Q: The target is an Hpt domain-containing protein from Gracilimonas: MGKIDLSYLENMSGGDNAMIVEMIELFLQETPLHLDNLKEADQNSQWNKVASEAHKIKPIMLYVGLSELNLVCKKIEDNAKGDQDPELSNELIKQLEAGYKDVSGDLETKIEELR

The starting nanobody is: QVQLVETGGGLVQAGGSLRLSCAASGNISGIYSMGWFRQAPGKQRELVAAIIMFGSEVYADSVKGRFTISRDNTKGSVYLQMNSLKPEDTAVYYCAASLLERTGRLYTYWGRGTQVTVSS

This is the structural model for those sequences.
């Protein structure tokens, strides 16, 4: 999985911890909803929606420095636009979901440190 | 390449309103977030408002309830409606846009800034 890196949010907020916390909370609140949309699209073989949802999630991973999860999103999107291999898509989405869950715990700990 | 041009700054009395506009040009199709920053003399640049993560709006505490950000995705434009202005809002206001490079890195483009001066 990836290590979190808050330098982007720190630069964006000017080092304001309250604002960094708000941005992390938005990430934690919104990402699961889009992951659910991605999983549903995958289960229904809606490849255009798989591509569009992965495309939306992909840059969001970089807000907290998750370059490996960003790459997983790119692979999901590329498969959906290309070979449309359902076994690969399902496996990549499982990787993304597992990586998000691992990171979400780390981010919740970070919020406590910044408060 | 993205270029950002701010307009709408100026001098206004406390309690007044201004509307800032930011026009983006160039490869605007890659912009996934836009926002407004400000810098007062002797202070660090701070985020004022942005449209980020899945279209969510973020505001600095000092401007919540007074400022409203909006975006026209078809034009690559972002706007900041500033109401109930205070002398503390005096600053150079910068438009910023973030794009995802092919390398997977976030890159931020900045405008040249527009001066907002709020007199008491």
């Amino acid at each position: 999985m990836g290590k979190i890196d808050l330098s982007y949010l720190e630069n964006m907020s000017g080092g304001d911890n309250a604002m960094i916390v708000e941005m992390i909370e938005l990430f934690l609140q919104e990402t699961p909803l889009h992951l659910d949309n991605l999983k549903e699209a995958d289960q229904n073989s809606q490849w255009n929606k798989v591509a569009s949802e992965a495309h939306k999630i992909k840059p969001i991973m970089l807000y907290v420095g998750l370059s490996e999860l960003n790459l997983v999103c790119k692979k999901i999107e590329d498969n959906a636009k290309g070979d449309q291999d359902p076994e690969l898509s399902n496996e990549l989405i499982k990787q993304l979901e597992a990586g998000y869950k691992d990171v979400s715990g780390d981010l919740e700990t970070k919020i406590e440190e910044l408060r | 390449q993205v270029q950002l041009v701010e307009t709408g700054g100026g001098l206004v009395q406390a309690g007044g309103s201004l509307r800032l506009s930011c026009a983006a040009s160039g490869n605007i199709s890659g912009i996934y977030s836009m926002g407004w920053f400000r810098q007062a003399p002797g202070k660090q640049r701070e985020l004022v408002a942005a449209i980020i993560m899945f279209g969510s709006e973020v505001y600095a505490d000092s401007v919540k309830g007074r400022f409203t950000i909006s975006r026209d995705n078809t034009k690559g434009s972002v706007y900041l409606q500033m109401n109930s202005l205070k002398p503390e809002d005096t600053a150079v206001y910068y438009c910023a846009a973030s794009l995802l490079e092919r390398t997977g890195r976030l890159y931020t483009y900045w405008g040249r800034g527009t001066q907002v001066t709020v007199s008491s």

A: None of these binders has been made or tested; all structures and binding effects are predictions.

Q: Numbering each chain sequentially, I claim the M53F mutant binds better than the starting nanobody. Agree or disagree?

A: Agree, it is predicted to bind better, and it becomes the working design. In CDR2, both methionine and phenylalanine lie against the target's M23, L26, F27, I60 and Y63. A rigid ring probably fills this hydrophobic patch better than a flexible chain. Binder S56 also gains a hydrogen bond to target E30.

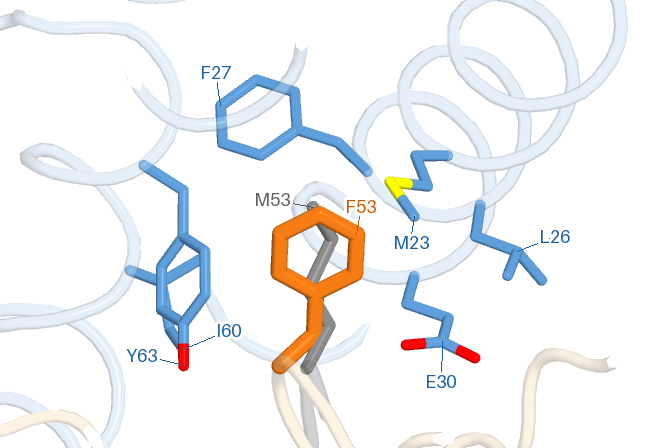
M53F, with the old side chain gray, the new one orange, and target M23, L26, F27, E30, I60 and Y63 blue. Dashes in these pictures mark polar contacts in a single prediction; the description keeps to bonds found in a majority of the models.

Q: How does S98Y look for binding?

A: Unremarkable, with predicted binding about unchanged, so serine stays. This CDR3 position trades a hydrogen bond to target Y8 for packing against target M12, while binder L47 loses its own contact with M12. The gain and losses may cancel.

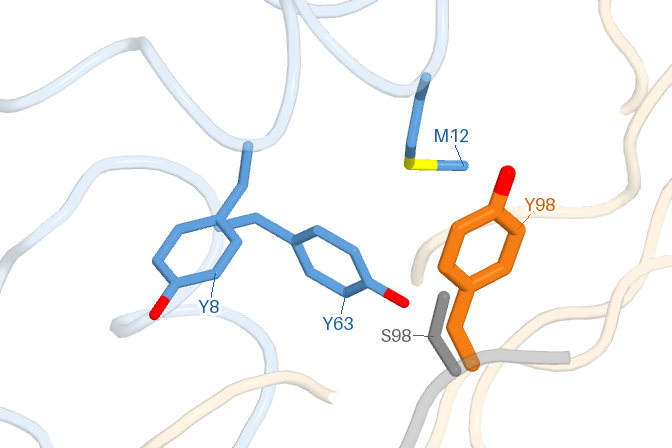
S98Y beside target Y8, M12 and Y63.

Q: Would Y32D be a step backward?

A: No, the prediction is more like standing still, and the change is not kept. In CDR1, aspartate retains tyrosine's contact with target P59 and adds packing and a hydrogen bond with target Y63. That may be offset elsewhere, as binder L47, F53 and F54 lose touch with target M12, M23 and K56, respectively.

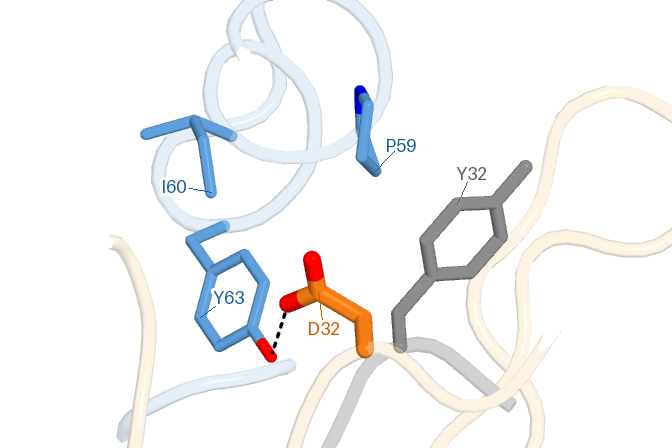
Y32D beside target P59, I60 and Y63.

Q: Tell me plainly whether Y32H helps or harms binding.

A: It helps, by prediction, and joins the working design. Histidine keeps the contact with target P59 and both rests against and hydrogen-bonds to target Y63, although binder I52 leaves target M23. Aspartate makes that bond too, so the bond alone cannot explain the gain. Perhaps a mostly neutral ring supplies it with less disturbance to nearby packing.

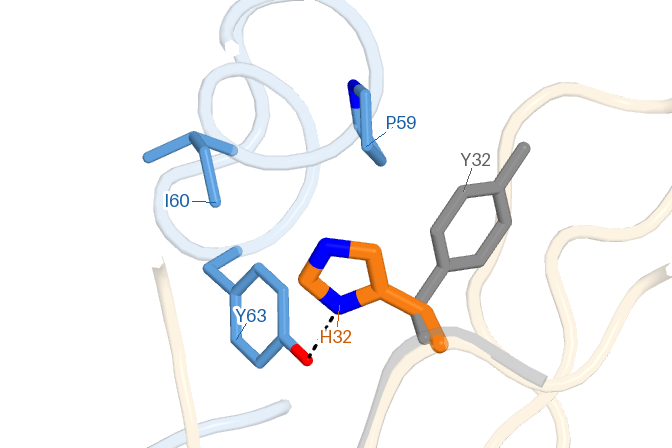
Y32H beside target P59, I60 and Y63.

Q: Does F54N make the binder less effective?

A: Yes, far less effective in the prediction. The CDR2 phenylalanine lies against target E30, T31, H34, K56, I57 and I60, whereas with asparagine the binder cannot be placed reliably. A small polar amide presumably cannot replace the ring's broad nonpolar surface.

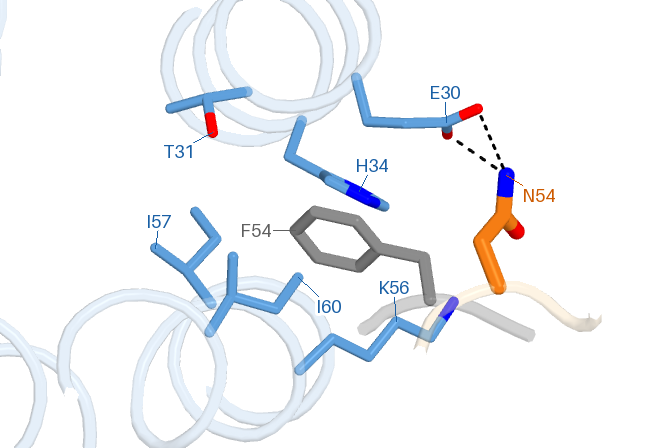
F54N with target E30, T31, H34, K56, I57 and I60.

Q: I claim the F53E mutant binds better than the working design. Do you agree?

A: I disagree; predicted binding is far worse. The ring's contacts with target M23, L26, F27, I60 and Y63 give way to an uncertain binding arrangement. Burying a negative charge among those hydrophobic side chains is likely to be costly.

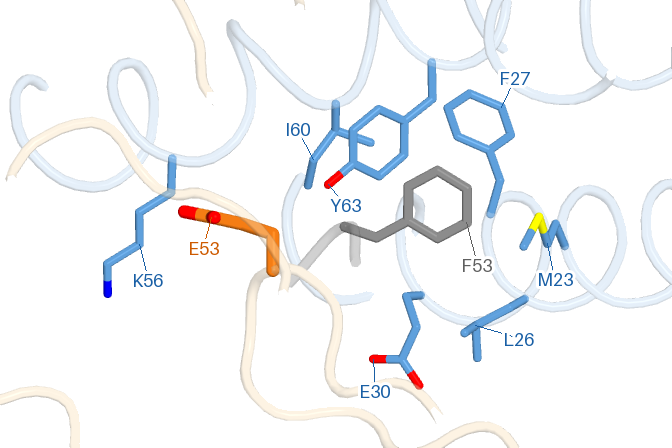
F53E with target M23, L26, F27, I60 and Y63.

Q: How does R105P look?

A: Promising: modelled binding improves, and the change is carried forward. The CDR3 arginine has no lasting target contact, and proline only grazes target Y8 and N11. Elsewhere, binder I52 regains target M23, binder V58 meets target M19, and the backbone of binder F53 hydrogen-bonds to target Y63. In exchange, binder S33 and S98 lose their hydrogen bonds to target Y63 and Y8, and binder L100 leaves target L62. Proline restricts the backbone, so the benefit may come from loop shape.

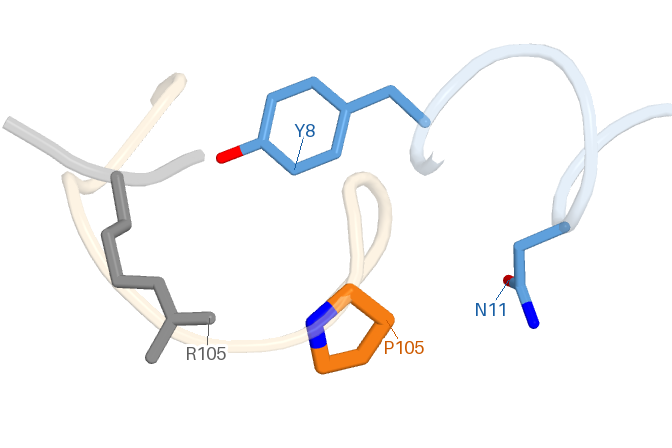
R105P near target Y8 and N11, with the old binder overlaid on the new pose.

Q: Would S33K set this binder back?

A: Yes, predicted binding worsens greatly. The CDR1 serine only brushes target Y63, while lysine reaches target Y8, M12 and Y63. Despite gains elsewhere, binder I52 loses its packing with Y63, binder F53 its backbone bond to Y63, and binder V58 its contact with target M19. A long, charged side chain probably intrudes on a largely nonpolar area.

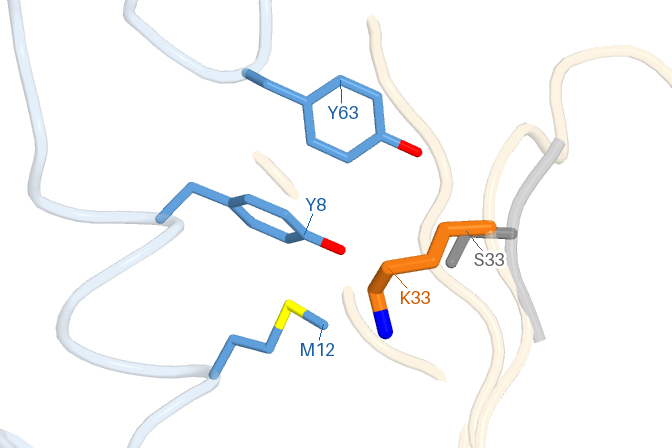
S33K beside target Y8, M12 and Y63.

Q: Plainly, does F54L help or harm?

A: It harms predicted binding severely. Leucine keeps target H34, K56 and I60 but loses E30 and I57. Other contacts rearrange, with binder S56 leaving target L26. Taken with F54N, this suggests that the position needs the ring's size and flat shape as well as its hydrophobicity.

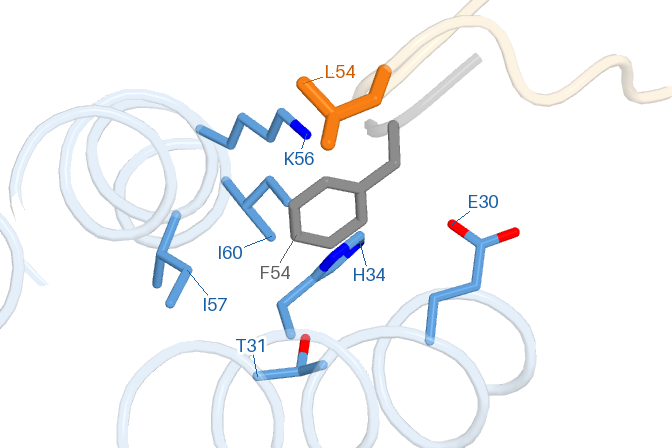
F54L with target E30, T31, H34, K56, I57 and I60.

Q: Does Y107V render the binder less effective?

A: Yes, it is expected to bind less well. The CDR3 tyrosine rests on target M12, while valine holds no steady contact, probably because it is too short. Binder F37 picks up M12, but the hydrogen bond from binder F53's backbone to target Y63 disappears.

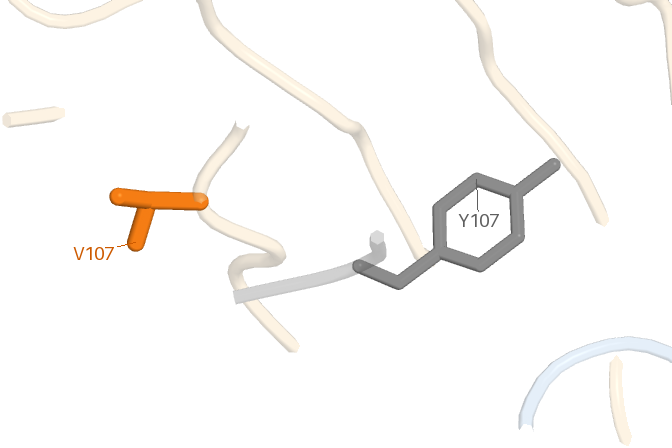
Y107V, with the old binder overlaid on the new pose and no target residue close enough to draw.

Q: Suppose I say G104V makes a better binder. Agree or disagree?

A: Disagree; computed binding is far worse. The CDR3 glycine just skims target Y8, and valine makes no persistent contact, so the contacts do not explain so large a drop. Glycine may permit a loop conformation that branched valine resists.

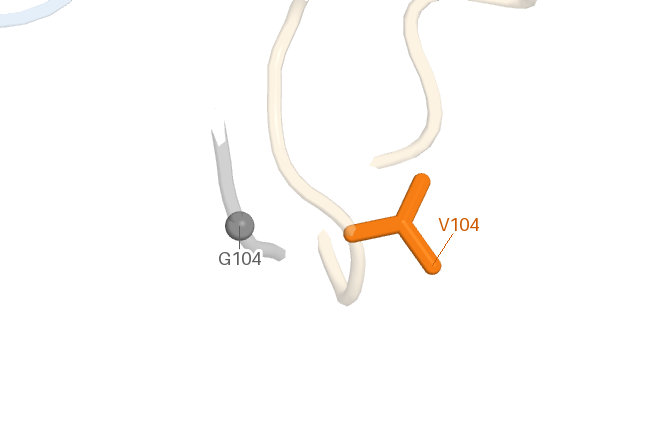
G104V, with the old binder overlaid on the new pose and no target residue in drawing range.

Q: What is the outlook for I52W?

A: Poor; predicted binding deteriorates sharply. The CDR2 isoleucine nestles among target M12, M23 and Y63, and with tryptophan no dependable complex emerges. The double ring is probably too large for that space.

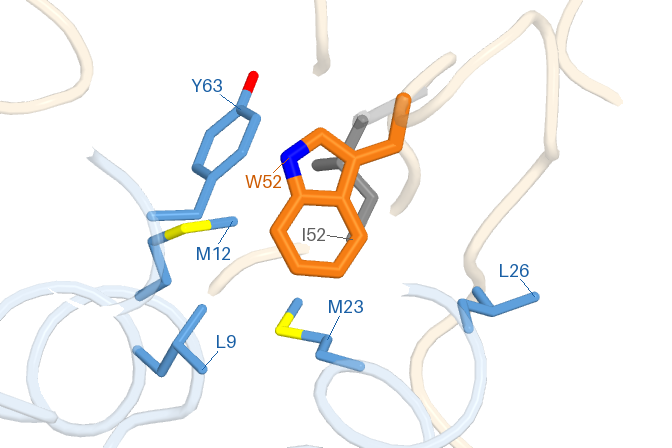
I52W with target L9, M12, M23, L26 and Y63.

Q: Would I52E be a step backward?

A: Yes, a large one in predicted binding. Again the binder has no trustworthy placement. Glutamate is nearer isoleucine's size, but its charge seems ill suited to the surface formed by target M12, M23 and Y63.

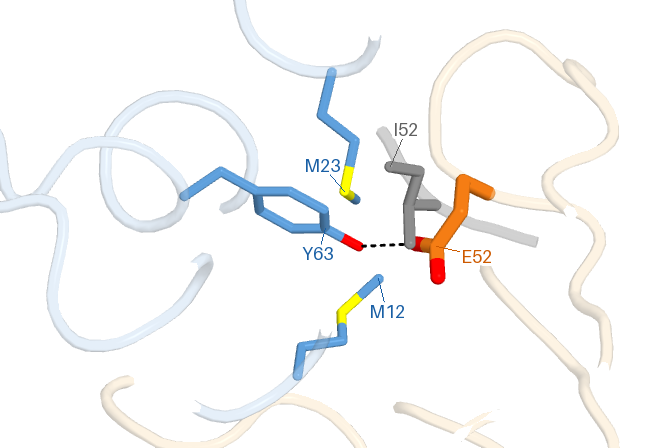
I52E with target M12, M23 and Y63.

Q: Tell me whether F53W helps or harms.

A: It harms modelled binding greatly. Tryptophan keeps target M23, F27, I60 and Y63, but swaps L26 for L9 and loses the backbone bond to Y63. The binder shifts, and its I52 comes away from target M23 and Y63. The larger ring appears to overfill the site at its neighbor's expense.

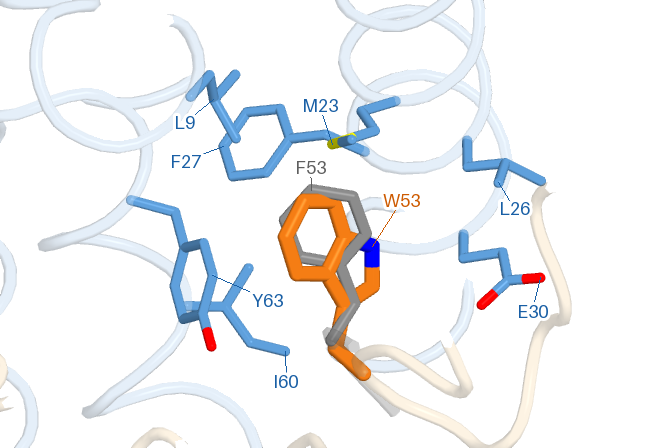
F53W with target L9, M23, L26, F27, I60 and Y63.

Q: Does V58L make the binder less effective?

A: No, about equally effective by prediction, so valine stays. Both side chains at this CDR2 position touch target M19 and M23, and leucine also reaches target E22. There seems to be room for a little extra bulk, but no reward for it.

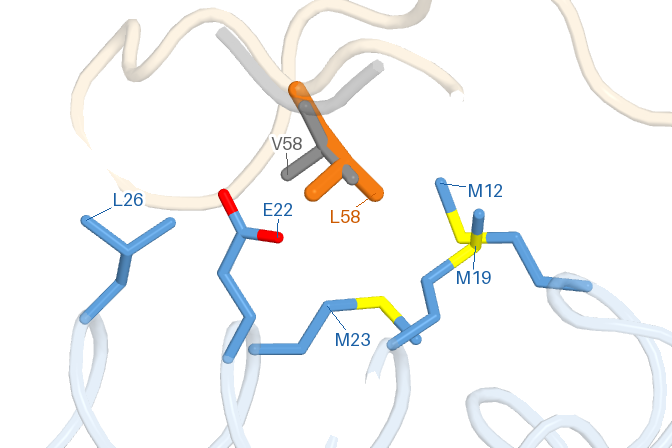
V58L beside target M12, M19, E22, M23 and L26.

Q: My claim is that F53T improves on the working design. Agreed?

A: No; it is predicted to bind far worse. Phenylalanine spans target M23, L26, F27, I60 and Y63, while threonine leaves the binding arrangement unresolved. It is probably too small and polar to cover that patch.

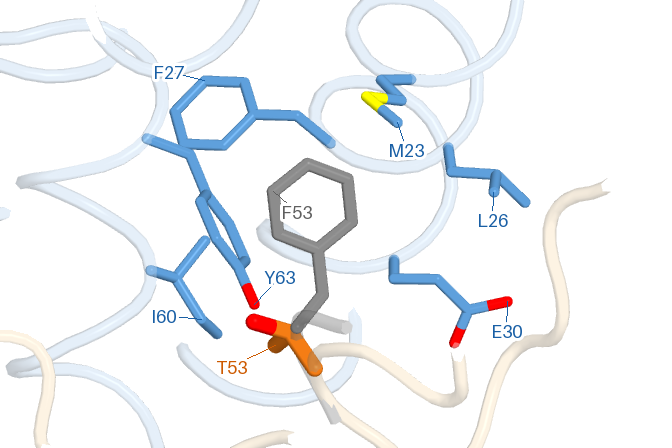
F53T with target M23, L26, F27, I60 and Y63.

Q: How does I52L look for binding?

A: Poor; expected binding falls steeply. Where isoleucine packs against target M12, M23 and Y63, leucine only brushes M23 and Y63. Binder F53 also loses M23 and its backbone bond to Y63, and binder F54 loses target I57. Since leucine matches isoleucine in size and hydrophobic character, the position of the branch likely matters.

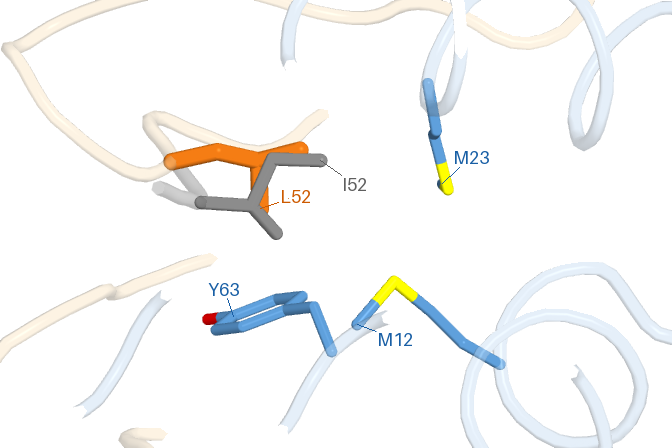
I52L beside target M12, M23 and Y63.

Q: Would Y107R be a step backward?

A: Yes, predicted binding worsens. Tyrosine's contact with target M12 is lost, arginine finds no stable partner, and binder V58 leaves target M23. With both short valine and long arginine falling behind, the aromatic ring may be what suits M12.

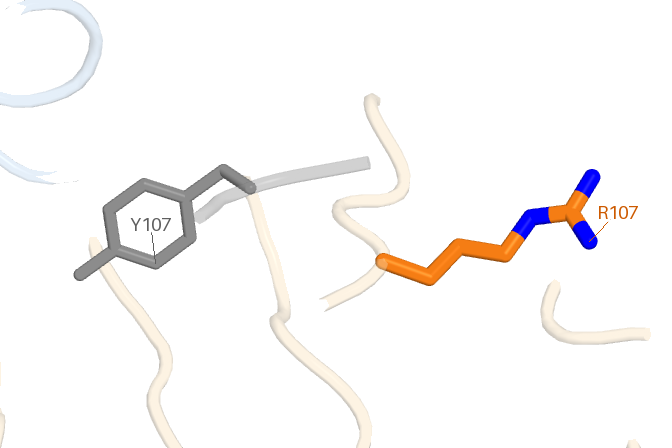
Y107R, with the old binder overlaid on the new pose and no target residue near enough to show.

Q: Which design comes out best overall?

A: The one carrying Y32H, M53F and R105P. It is predicted to bind far better than the starting nanobody, with a confidently modelled interface. Its sequence is: QVQLVETGGGLVQAGGSLRLSCAASGNISGIHSMGWFRQAPGKQRELVAAIIFFGSEVYADSVKGRFTISRDNTKGSVYLQMNSLKPEDTAVYYCAASLLERTGPLYTYWGRGTQVTVSS

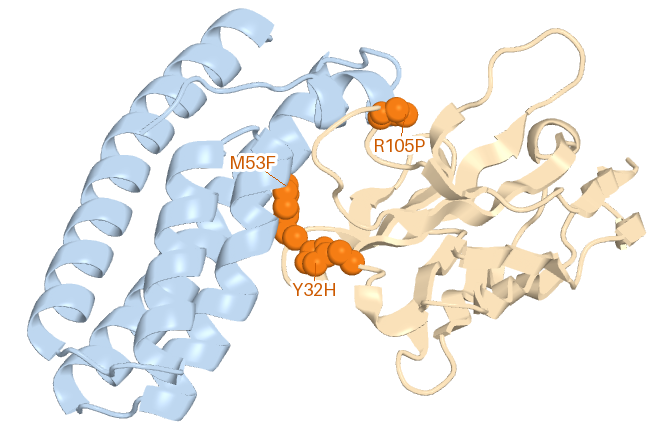
The final complex, with the target pale blue, the binder pale orange, and the side chains from Y32H, M53F and R105P as orange spheres.

Q: What does this target want from a binder?

A: The predictions favor a closely fitted hydrophobic CDR2 against the target's helices. That means isoleucine at binder position 52 for target M12, M23 and Y63, phenylalanine at 53 for the patch around target F27, and phenylalanine at 54 beside target H34, I57 and I60. Binder position 58 accepts valine or leucine.

Around that core, they favor histidine at binder position 32 bonding to target Y63, tyrosine at 107 against target M12, and glycine and proline at 104 and 105, possibly for loop shape. Binder L47, L100 and L106 add nonpolar packing, S56 hydrogen-bonds to target E30, and binder K64 forms a salt bridge with target E22, though no mutant tests these positions.

The predictions argue against charged or small polar residues in the core, lysine at binder position 33, tryptophan at 52 or 53, and even leucine at 52 or 54. They favor side chains that fit while preserving their neighbors' packing over those that merely touch more of the target.